The target is a DUF3108 domain-containing protein from Chloroflexota: MRKIAELAGAALAWRQPSMSAEYELLAGGELAATLRFRSAWGSLATAESADGCWTFKRVGFWQTRVTVRRCEADEDIAEYKHNTWSGGGTLTLAGGREYQASTNLWQTEMTIAAGGEPLLRYRNDGVLRLSGSMEILPDAARLPELPWMAMFGWYLVVMMYRDAGTVAATTVATIGS

The starting design is a three-helix minibinder of 66 residues: LEIIIRMLRFIALMGQNIIDYYYDRARAAAGGDDDDKYYYNKYGPITESDIRIYLRFVEYVIRLIL

Here is the predicted structure of the unmutated complex.
């Protein structure tokens, strides 16, 4: 597997290869990273690439946050604070560096940026299976946090899809009854 | 239309947070690992009052749409 920093400018696609809680990131058809949820009912996920292994977990209720850790570590390396109304939020690293996530109203696109400069872009184009694209912009390629941050943004997009599926299922069940 | 979409997004997020919380709680109760206990306890429990407020809002939004 190639390291994520080597994939800047490459055509990156992601997909759910089966009806499981596992997602694959592909560079030119070759596997570059995996995102695995522990359960369909929980938000704990493990992201793996040639660069390493990290976990993401959504926590809280009224104030939704996401923690970022290295696998088997007991300390957060970053925390994301979600803004429920805007649909985006702020990712804060242990050293105080901040990144901003933003999305469109329909949550079909997402951007991670620093100081207004876009670094990562995601697009969702799946219907029955979650799939889409990822773009690693040139300014992101030199960031030491790029591997996990790219997979973190991917986690946010997948969580947005899972949230949307919950509303759709609830709405259908309500109308159908 | 934009306001209704944002309300539905809020409902979806909070609904998933409730599911996630009770899943974490169940794992912690079943003797899960240290990570399960950490996540369950980090930000306090979702109270019955919280859930009632959420459900009243869900009912309001459903009536508004239907």
């Amino acid at each position: 597997m190639r390291k994520i920093a080597e994939l800047a400018g490459a055509a990156l696609a992601w997909r759910q290869p089966s009806m499981s809680a596992e997602y694959e990131l592909l560079a030119g058809g070759e596997l570059a990273a995996t995102l695995r949820f522990r359960s369909a009912w929980g938000s704990l996920a493990t992201a793996e690439s040639a660069d390493g292994c990290w976990t993401f977990k959504r926590v809280g209720f009224w104030q939704t946050r996401v923690t970022v850790r290295r696998c088997e570590a007991d300390e957060d390396i970053a925390e994301y604070k979600h803004n429920t109304w805007s649909g985006g939020g702020t990712l804060t690293l242990a050293g105080g560096r901040e990144y901003q996530a933003s999305t469109n109203l329909w949550q079909t696109e997402m951007t991670i940026a620093a100081g207004g400069e876009p670094l990562l872009r995601y697009r969702n184009d799946g219907v029955l299976r979650l799939s889409g694209s990822m773009e690693i912009l040139p300014d992101a390629a030199r960031l030491p946090e790029l591997p996990w941050m790219a997979m973190f943004g991917w986690y946010l997009v997948v969580m947005m899809y899972r949230d949307a599926g919950t509303v759709a299922a609830t709405t259908v069940a309500t109308i159908g009854s | 239309l934009e306001i209704i979409i944002r309300m539905l997004r809020f409902i979806a997020l909070m609904g998933q947070n409730i599911i996630d919380y009770y899943y974490d709680r169940a794992r912690a109760a079943a003797g899960g690992d240290d990570d399960d206990k950490y996540y369950y306890n980090k930000y306090g429990p979702i109270t019955e009052s919280d859930i009632r407020i959420y459900l009243r809002f869900v009912e309001y939004v459903i009536r508004l749409i239907l």

The target's site combines aromatic loop residues (Trp41, Phe61, Trp62, Trp85), basic side chains (Arg38, Lys57, Arg58, Arg69) and a helix bearing Met159 and Asp163. All structures here are modelled, and all outcomes are computed from them rather than measured. Each candidate makes swaps in the working design, the best binder so far.

## Candidate 1: R6W, R9M, M14F

Binder Arg6 and Arg9 hydrogen-bond to the target's backbone at Trp85, Arg9 also at Ser86 and Leu105. Binder Met14 rests on target Phe61 and Trp62. Applied together, these swaps are predicted to harm binding and are dropped. Phe14 keeps the same partners, but Trp6 only grazes target Trp85 and Met9 shifts to Val167. Losing the arginines' bonds is the likely cost.

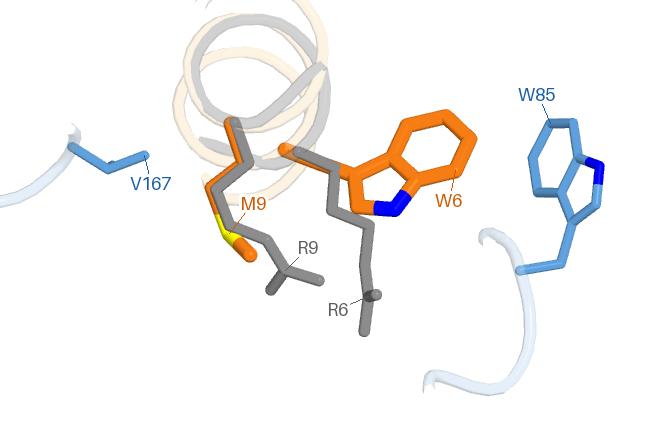
R9M and R6W near target Trp85 and Val167 (blue), with old side chains (gray) overlaid on the new pose and its side chains (orange). These views use one predicted model apiece and draw its polar contacts as dashes; the text follows the consensus of the predictions, so the two can differ.

## Candidate 2: Q16K

Binder Gln16 touches target Asp163 and hydrogen-bonds to Thr166. If you make this swap, predicted binding stays put, so Gln16 remains. Lysine touches both residues but loses the bond, and repulsion from target Arg162 may offset any attraction to Asp163.

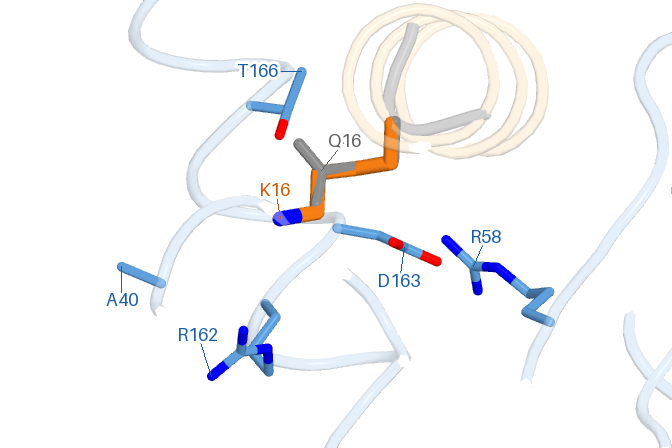
Q16K beside target Arg162, Asp163 and Thr166.

## Candidate 3: F10M

Binder Phe10 lies against target Trp62 and Thr84. With F10M, the design ends up binding better in the prediction, and the swap is kept. Methionine retains Thr84 and trades Trp62 for Trp85, suggesting that a flexible chain fits this target loop better than a rigid ring.

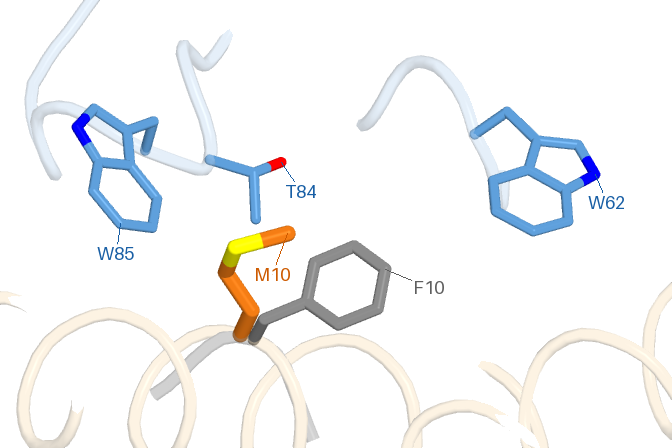
F10M among target Trp62, Thr84 and Trp85.

## Candidate 4: I3L, R6T, R27Q

Binder Ile3 skims target Trp85, Arg6 bonds to that residue's backbone, and Arg27 sits near the like-charged target Arg38. The swaps leave the predicted hold looser and are discarded. Leu3 and Thr6 both touch Trp85, while Gln27 disengages. Losing Arg6's bond, plus binder Arg9's bond to target Ser86, probably outweighs any relief from repulsion.

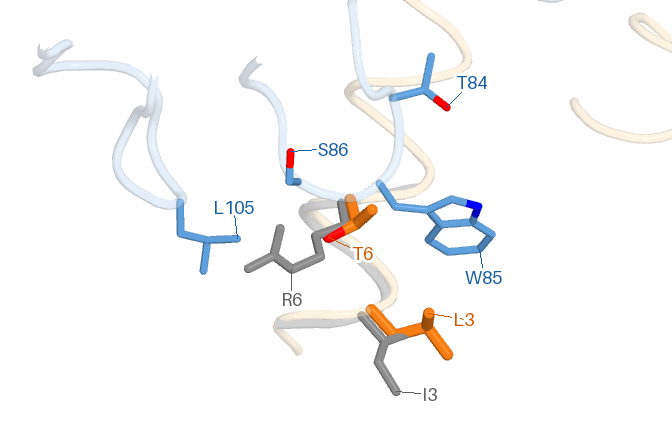
R6T and I3L near target Trp85, Ser86 and Leu105.

## Candidate 5: D20F, D36H

Binder Asp20 hydrogen-bonds to target Ser43 and forms a salt bridge with Lys57; binder Asp36 pairs with target Arg38. These swaps make for a better predicted binder, which becomes the working design. Phe20 spreads across target Trp41, Gly42, Ser43, Met159 and Arg162, while His36 hydrogen-bonds to Arg38. Burying the phenyl ring plausibly repays the lost polar bonds, though neither swap is tested alone.

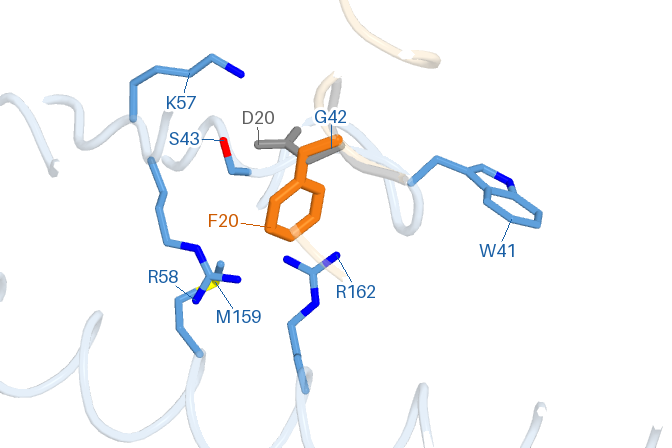
D20F among target Trp41, Ser43, Lys57 and Met159.

## Candidate 6: A12E, D50E

Binder Ala12 touches target Asp163 and Val167; binder Asp50 contacts target Phe61 and hydrogen-bonds to Trp62. Relative to the working design, the swaps do not appreciably alter the predicted association and are set aside. Glu50 preserves its contacts. Glu12 adds target Ala164, but binder Arg9 trades its backbone bonds for a bond to target Gln107, so gains and losses may cancel.

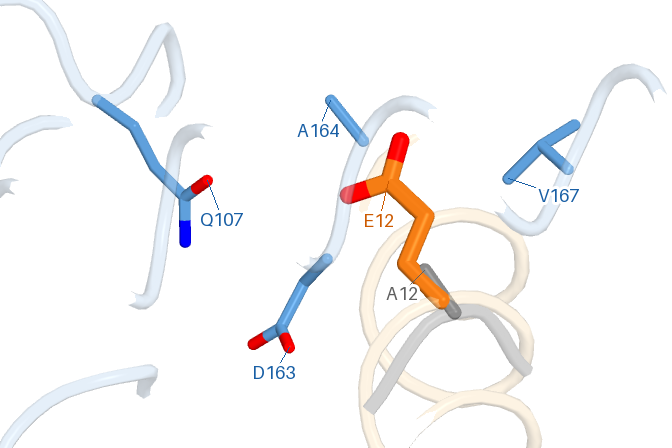
A12E near target Gln107, Asp163, Ala164 and Val167.

## Candidate 7: L13M, I18L

Binder Leu13 nestles against target Thr64, His82 and Thr84, and binder Ile18 against target Phe61. The pair is predicted to be neutral for binding and is not kept. Met13 exchanges target Thr84 for Arg58 as a packing partner, and Leu18 still meets Phe61. Both positions seem to tolerate similar hydrophobic side chains.

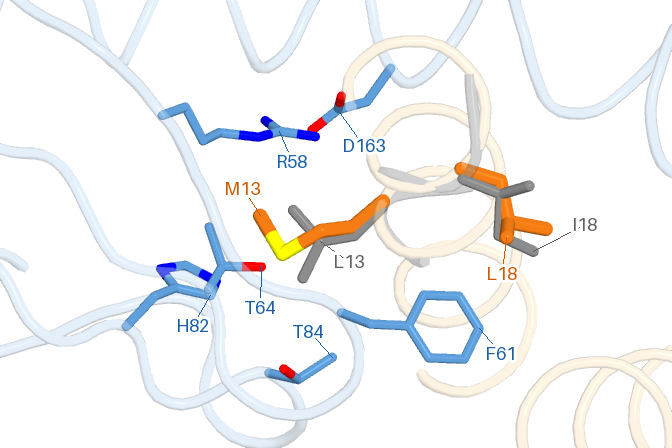
L13M and I18L with target Arg58, Phe61, Thr64 and His82.

## Candidate 8: I46V

Ile46, in a binder loop, leans on target Phe61. If you shorten it to valine, expected binding holds about level, and Ile46 stays. Valine still reaches the ring, so the extra carbon appears dispensable.

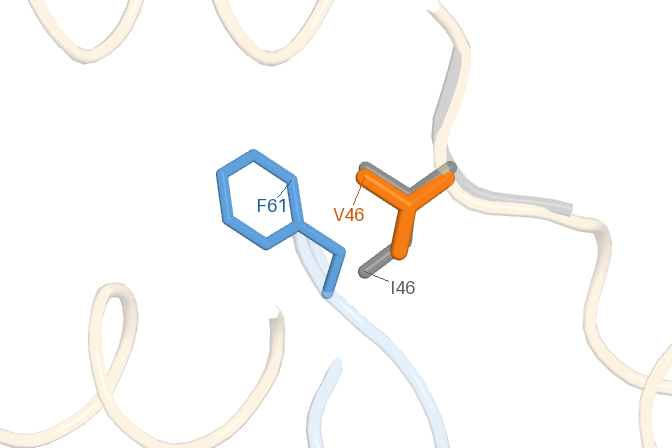
I46V beside target Phe61.

## Candidate 9: Y23W, D24W, D50K

Binder Tyr23 covers target Ser39, Trp41 and Gly42, while binder Asp24 and Asp50 bond to target Lys57 and Trp62, respectively. With these swaps, predicted binding ends up far worse, and none is kept. The complex cannot be modelled reliably, so no contacts explain the result. Added bulk and lost negative charge near a basic site are possible causes.

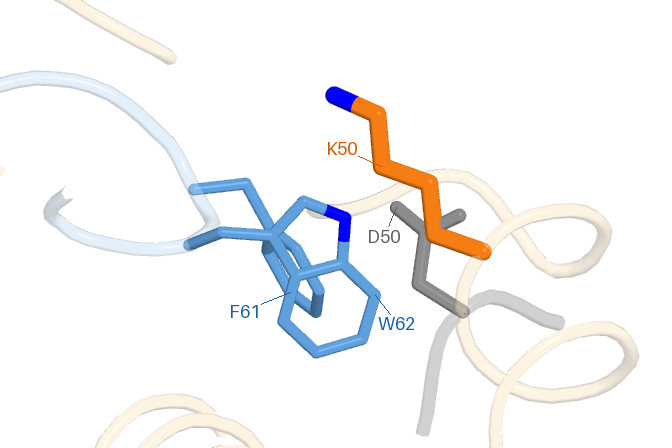
D50K with target Phe61 and Trp62.

## Candidate 10: F20Y

Binder Phe20 occupies the patch around target Trp41 and Met159. The swap leaves the modelled hold about as it was, so phenylalanine stays. Tyrosine keeps every partner except target Arg162, suggesting that the ring matters and the hydroxyl adds little.

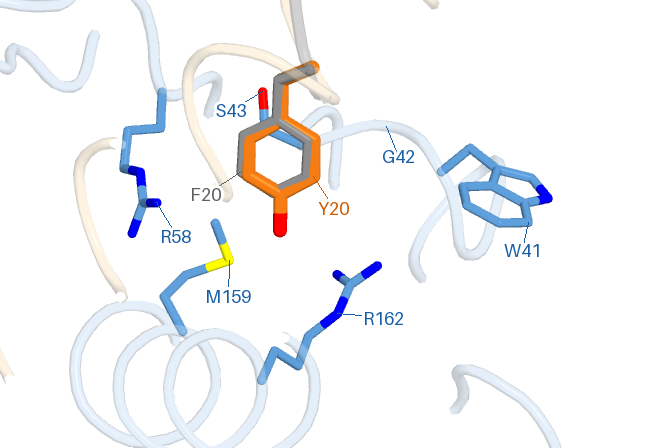
F20Y among target Trp41, Met159 and Arg162.

## Candidate 11: H36D, G44E, S49E

Binder His36 hydrogen-bonds to target Arg38; binder Gly44, in a loop, and Ser49, in helix 3, make no lasting contact. The swaps make for a better binder by prediction, and all carry forward. Asp36 restores the salt bridge to Arg38, Glu44 bonds to the backbone of target Trp62, and Glu49 remains unengaged. Extra negative charge may suit this basic site, but the credit cannot be divided.

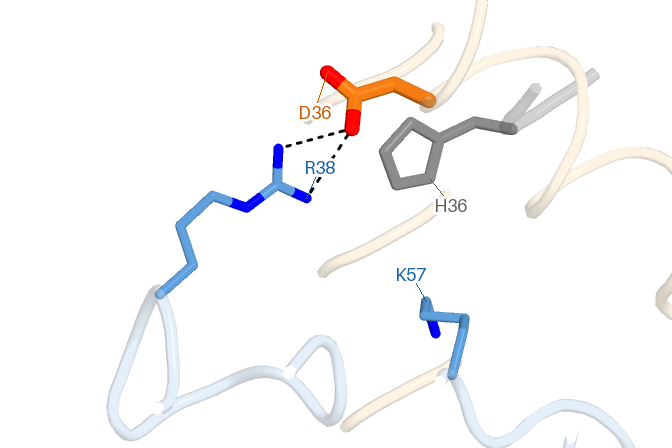
H36D near target Arg38 and Lys57.

## Candidate 12: F20D, Y38V, Y39I

Binder Phe20 covers the target's Trp41 patch. In helix 2, Tyr38 contacts target Arg69 and Asp76, and Tyr39 contacts target Leu44, Lys57 and Arg69. Compared with the working design, the swaps greatly weaken the predicted association and are dropped. Asp20 regains its original polar bonds, but Val38 loses contact and Ile39 merely brushes Arg69. Removing so much aromatic surface probably explains the fall.

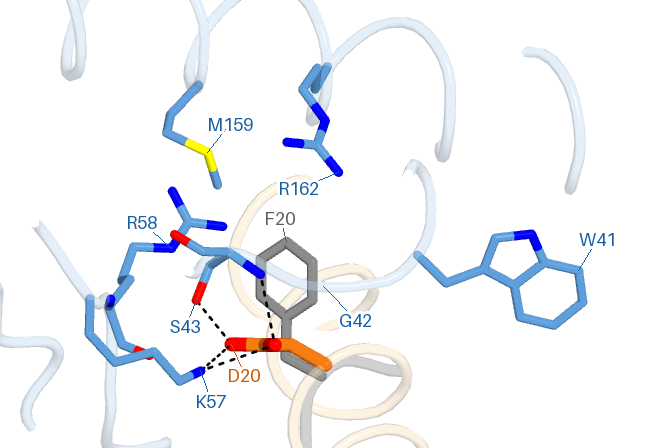
F20D among target Trp41, Ser43, Lys57 and Met159.

## Candidate 13: R6F, L13R, Y54F

Binder Arg6 bonds to target Trp85, Leu13 sits against target Thr64, His82 and Thr84, and Tyr54 touches target Phe61. These swaps are predicted to be detrimental, so the working design stands. Arg13 gains hydrogen bonds to Thr64 and His82, and Phe54 keeps Phe61. Phe6 touches target Thr84 and Trp85 without bonding, while binder Arg9 loses its bonds to that loop, a plausible source of the decline.

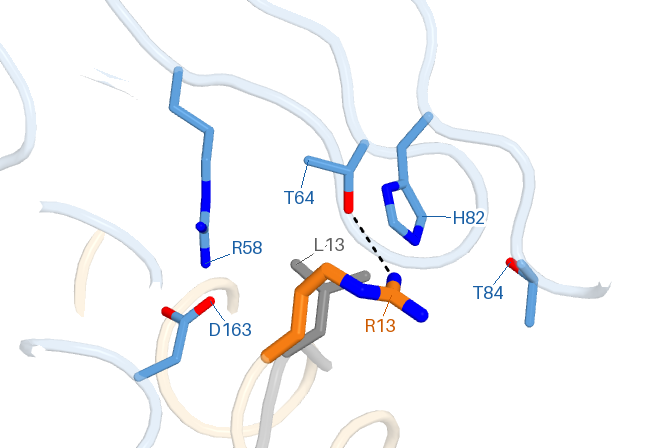
L13R among target Arg58, Thr64, His82 and Thr84.

## Candidate 14: R6W, M10Y

Binder Arg6 and Met10 both engage the target's Trp85 loop. If you make these swaps, computed binding goes down, and neither is adopted. Trp6 moves to target Ser86 and Gly87, Tyr10 touches only Thr84, and binder Arg9 again loses its bonds to the loop. Bulky rings may disturb the fit those bonds require.

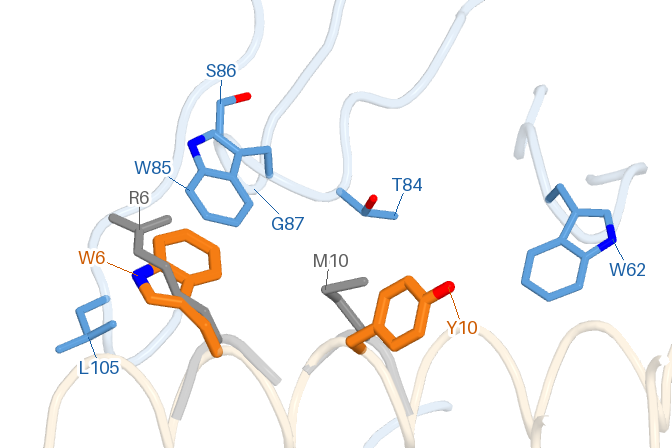
R6W and M10Y near target Thr84, Trp85, Ser86 and Gly87.

## Candidate 15: A12K, N17I, D35Q

Binder Ala12 touches target Asp163 and Val167, and Asp35 pairs with target Arg69. Binder Asn17 hydrogen-bonds to target Arg58, Thr64 and the backbone of Gly60 and Phe61. The candidate ends up binding far worse in the prediction and is rejected. Lys12 gains a salt bridge to Asp163, while Gln35 trades its bridge for contact with target Leu44. Ile17 stays in place, but its side chain cannot hydrogen-bond, which is probably the main loss.

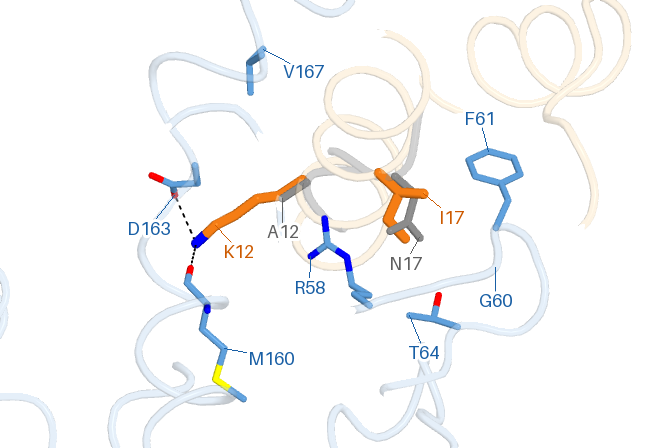
N17I and A12K with target Arg58, Phe61, Thr64 and Asp163.

## The final design

The best design overall is candidate 11: LEIIIRMLRMIALMGQNIIFYYYDRARAAAGGDDDDKYYYNKYEPITEEDIRIYLRFVEYVIRLIL

It carries F10M, D20F, G44E and S49E, with position 36 back to aspartate. Its interface is modelled with confidence, and it is predicted to bind far better than the starting design.

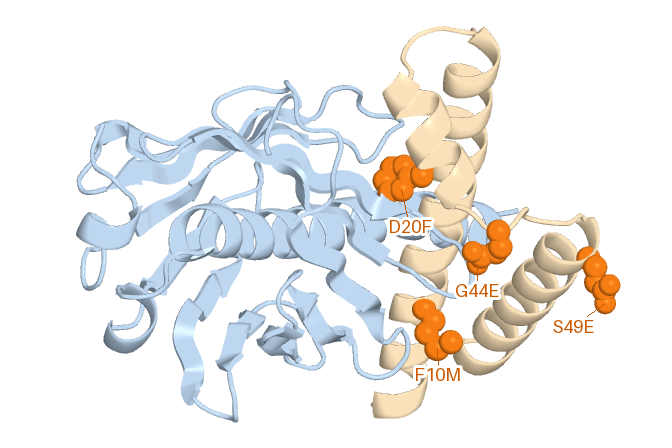
The final complex, with the target pale blue, the binder pale orange and side chains changed from the start as orange spheres.

## What this target wants

Along binder helix 1, the predictions favor a mix of hydrogen bonding and nonpolar packing. Arginines at 6 and 9 reach the backbone of the target's Trp85 loop, with a flexible methionine at 10 beside them. Asparagine at 17 anchors a polar network around target Arg58 and Thr64, and phenylalanine or tyrosine at 20 covers target Trp41 and Met159.

Elsewhere, they favor tyrosines at binder positions 23, 38 and 39, acidic residues at 24, 35 and 36 facing the target's basic side chains, and acids at 44 and 50 near target Trp62. Conservative swaps at 13, 18, 46 and 50 appear tolerated.

The predictions argue against replacing binder Arg6, making position 17 hydrophobic, stripping the rings from 20, 38 and 39, or combining tryptophans at 23 and 24 with lysine at 50. Because these warnings come from grouped swaps, they are firmer for the combinations than for any single position.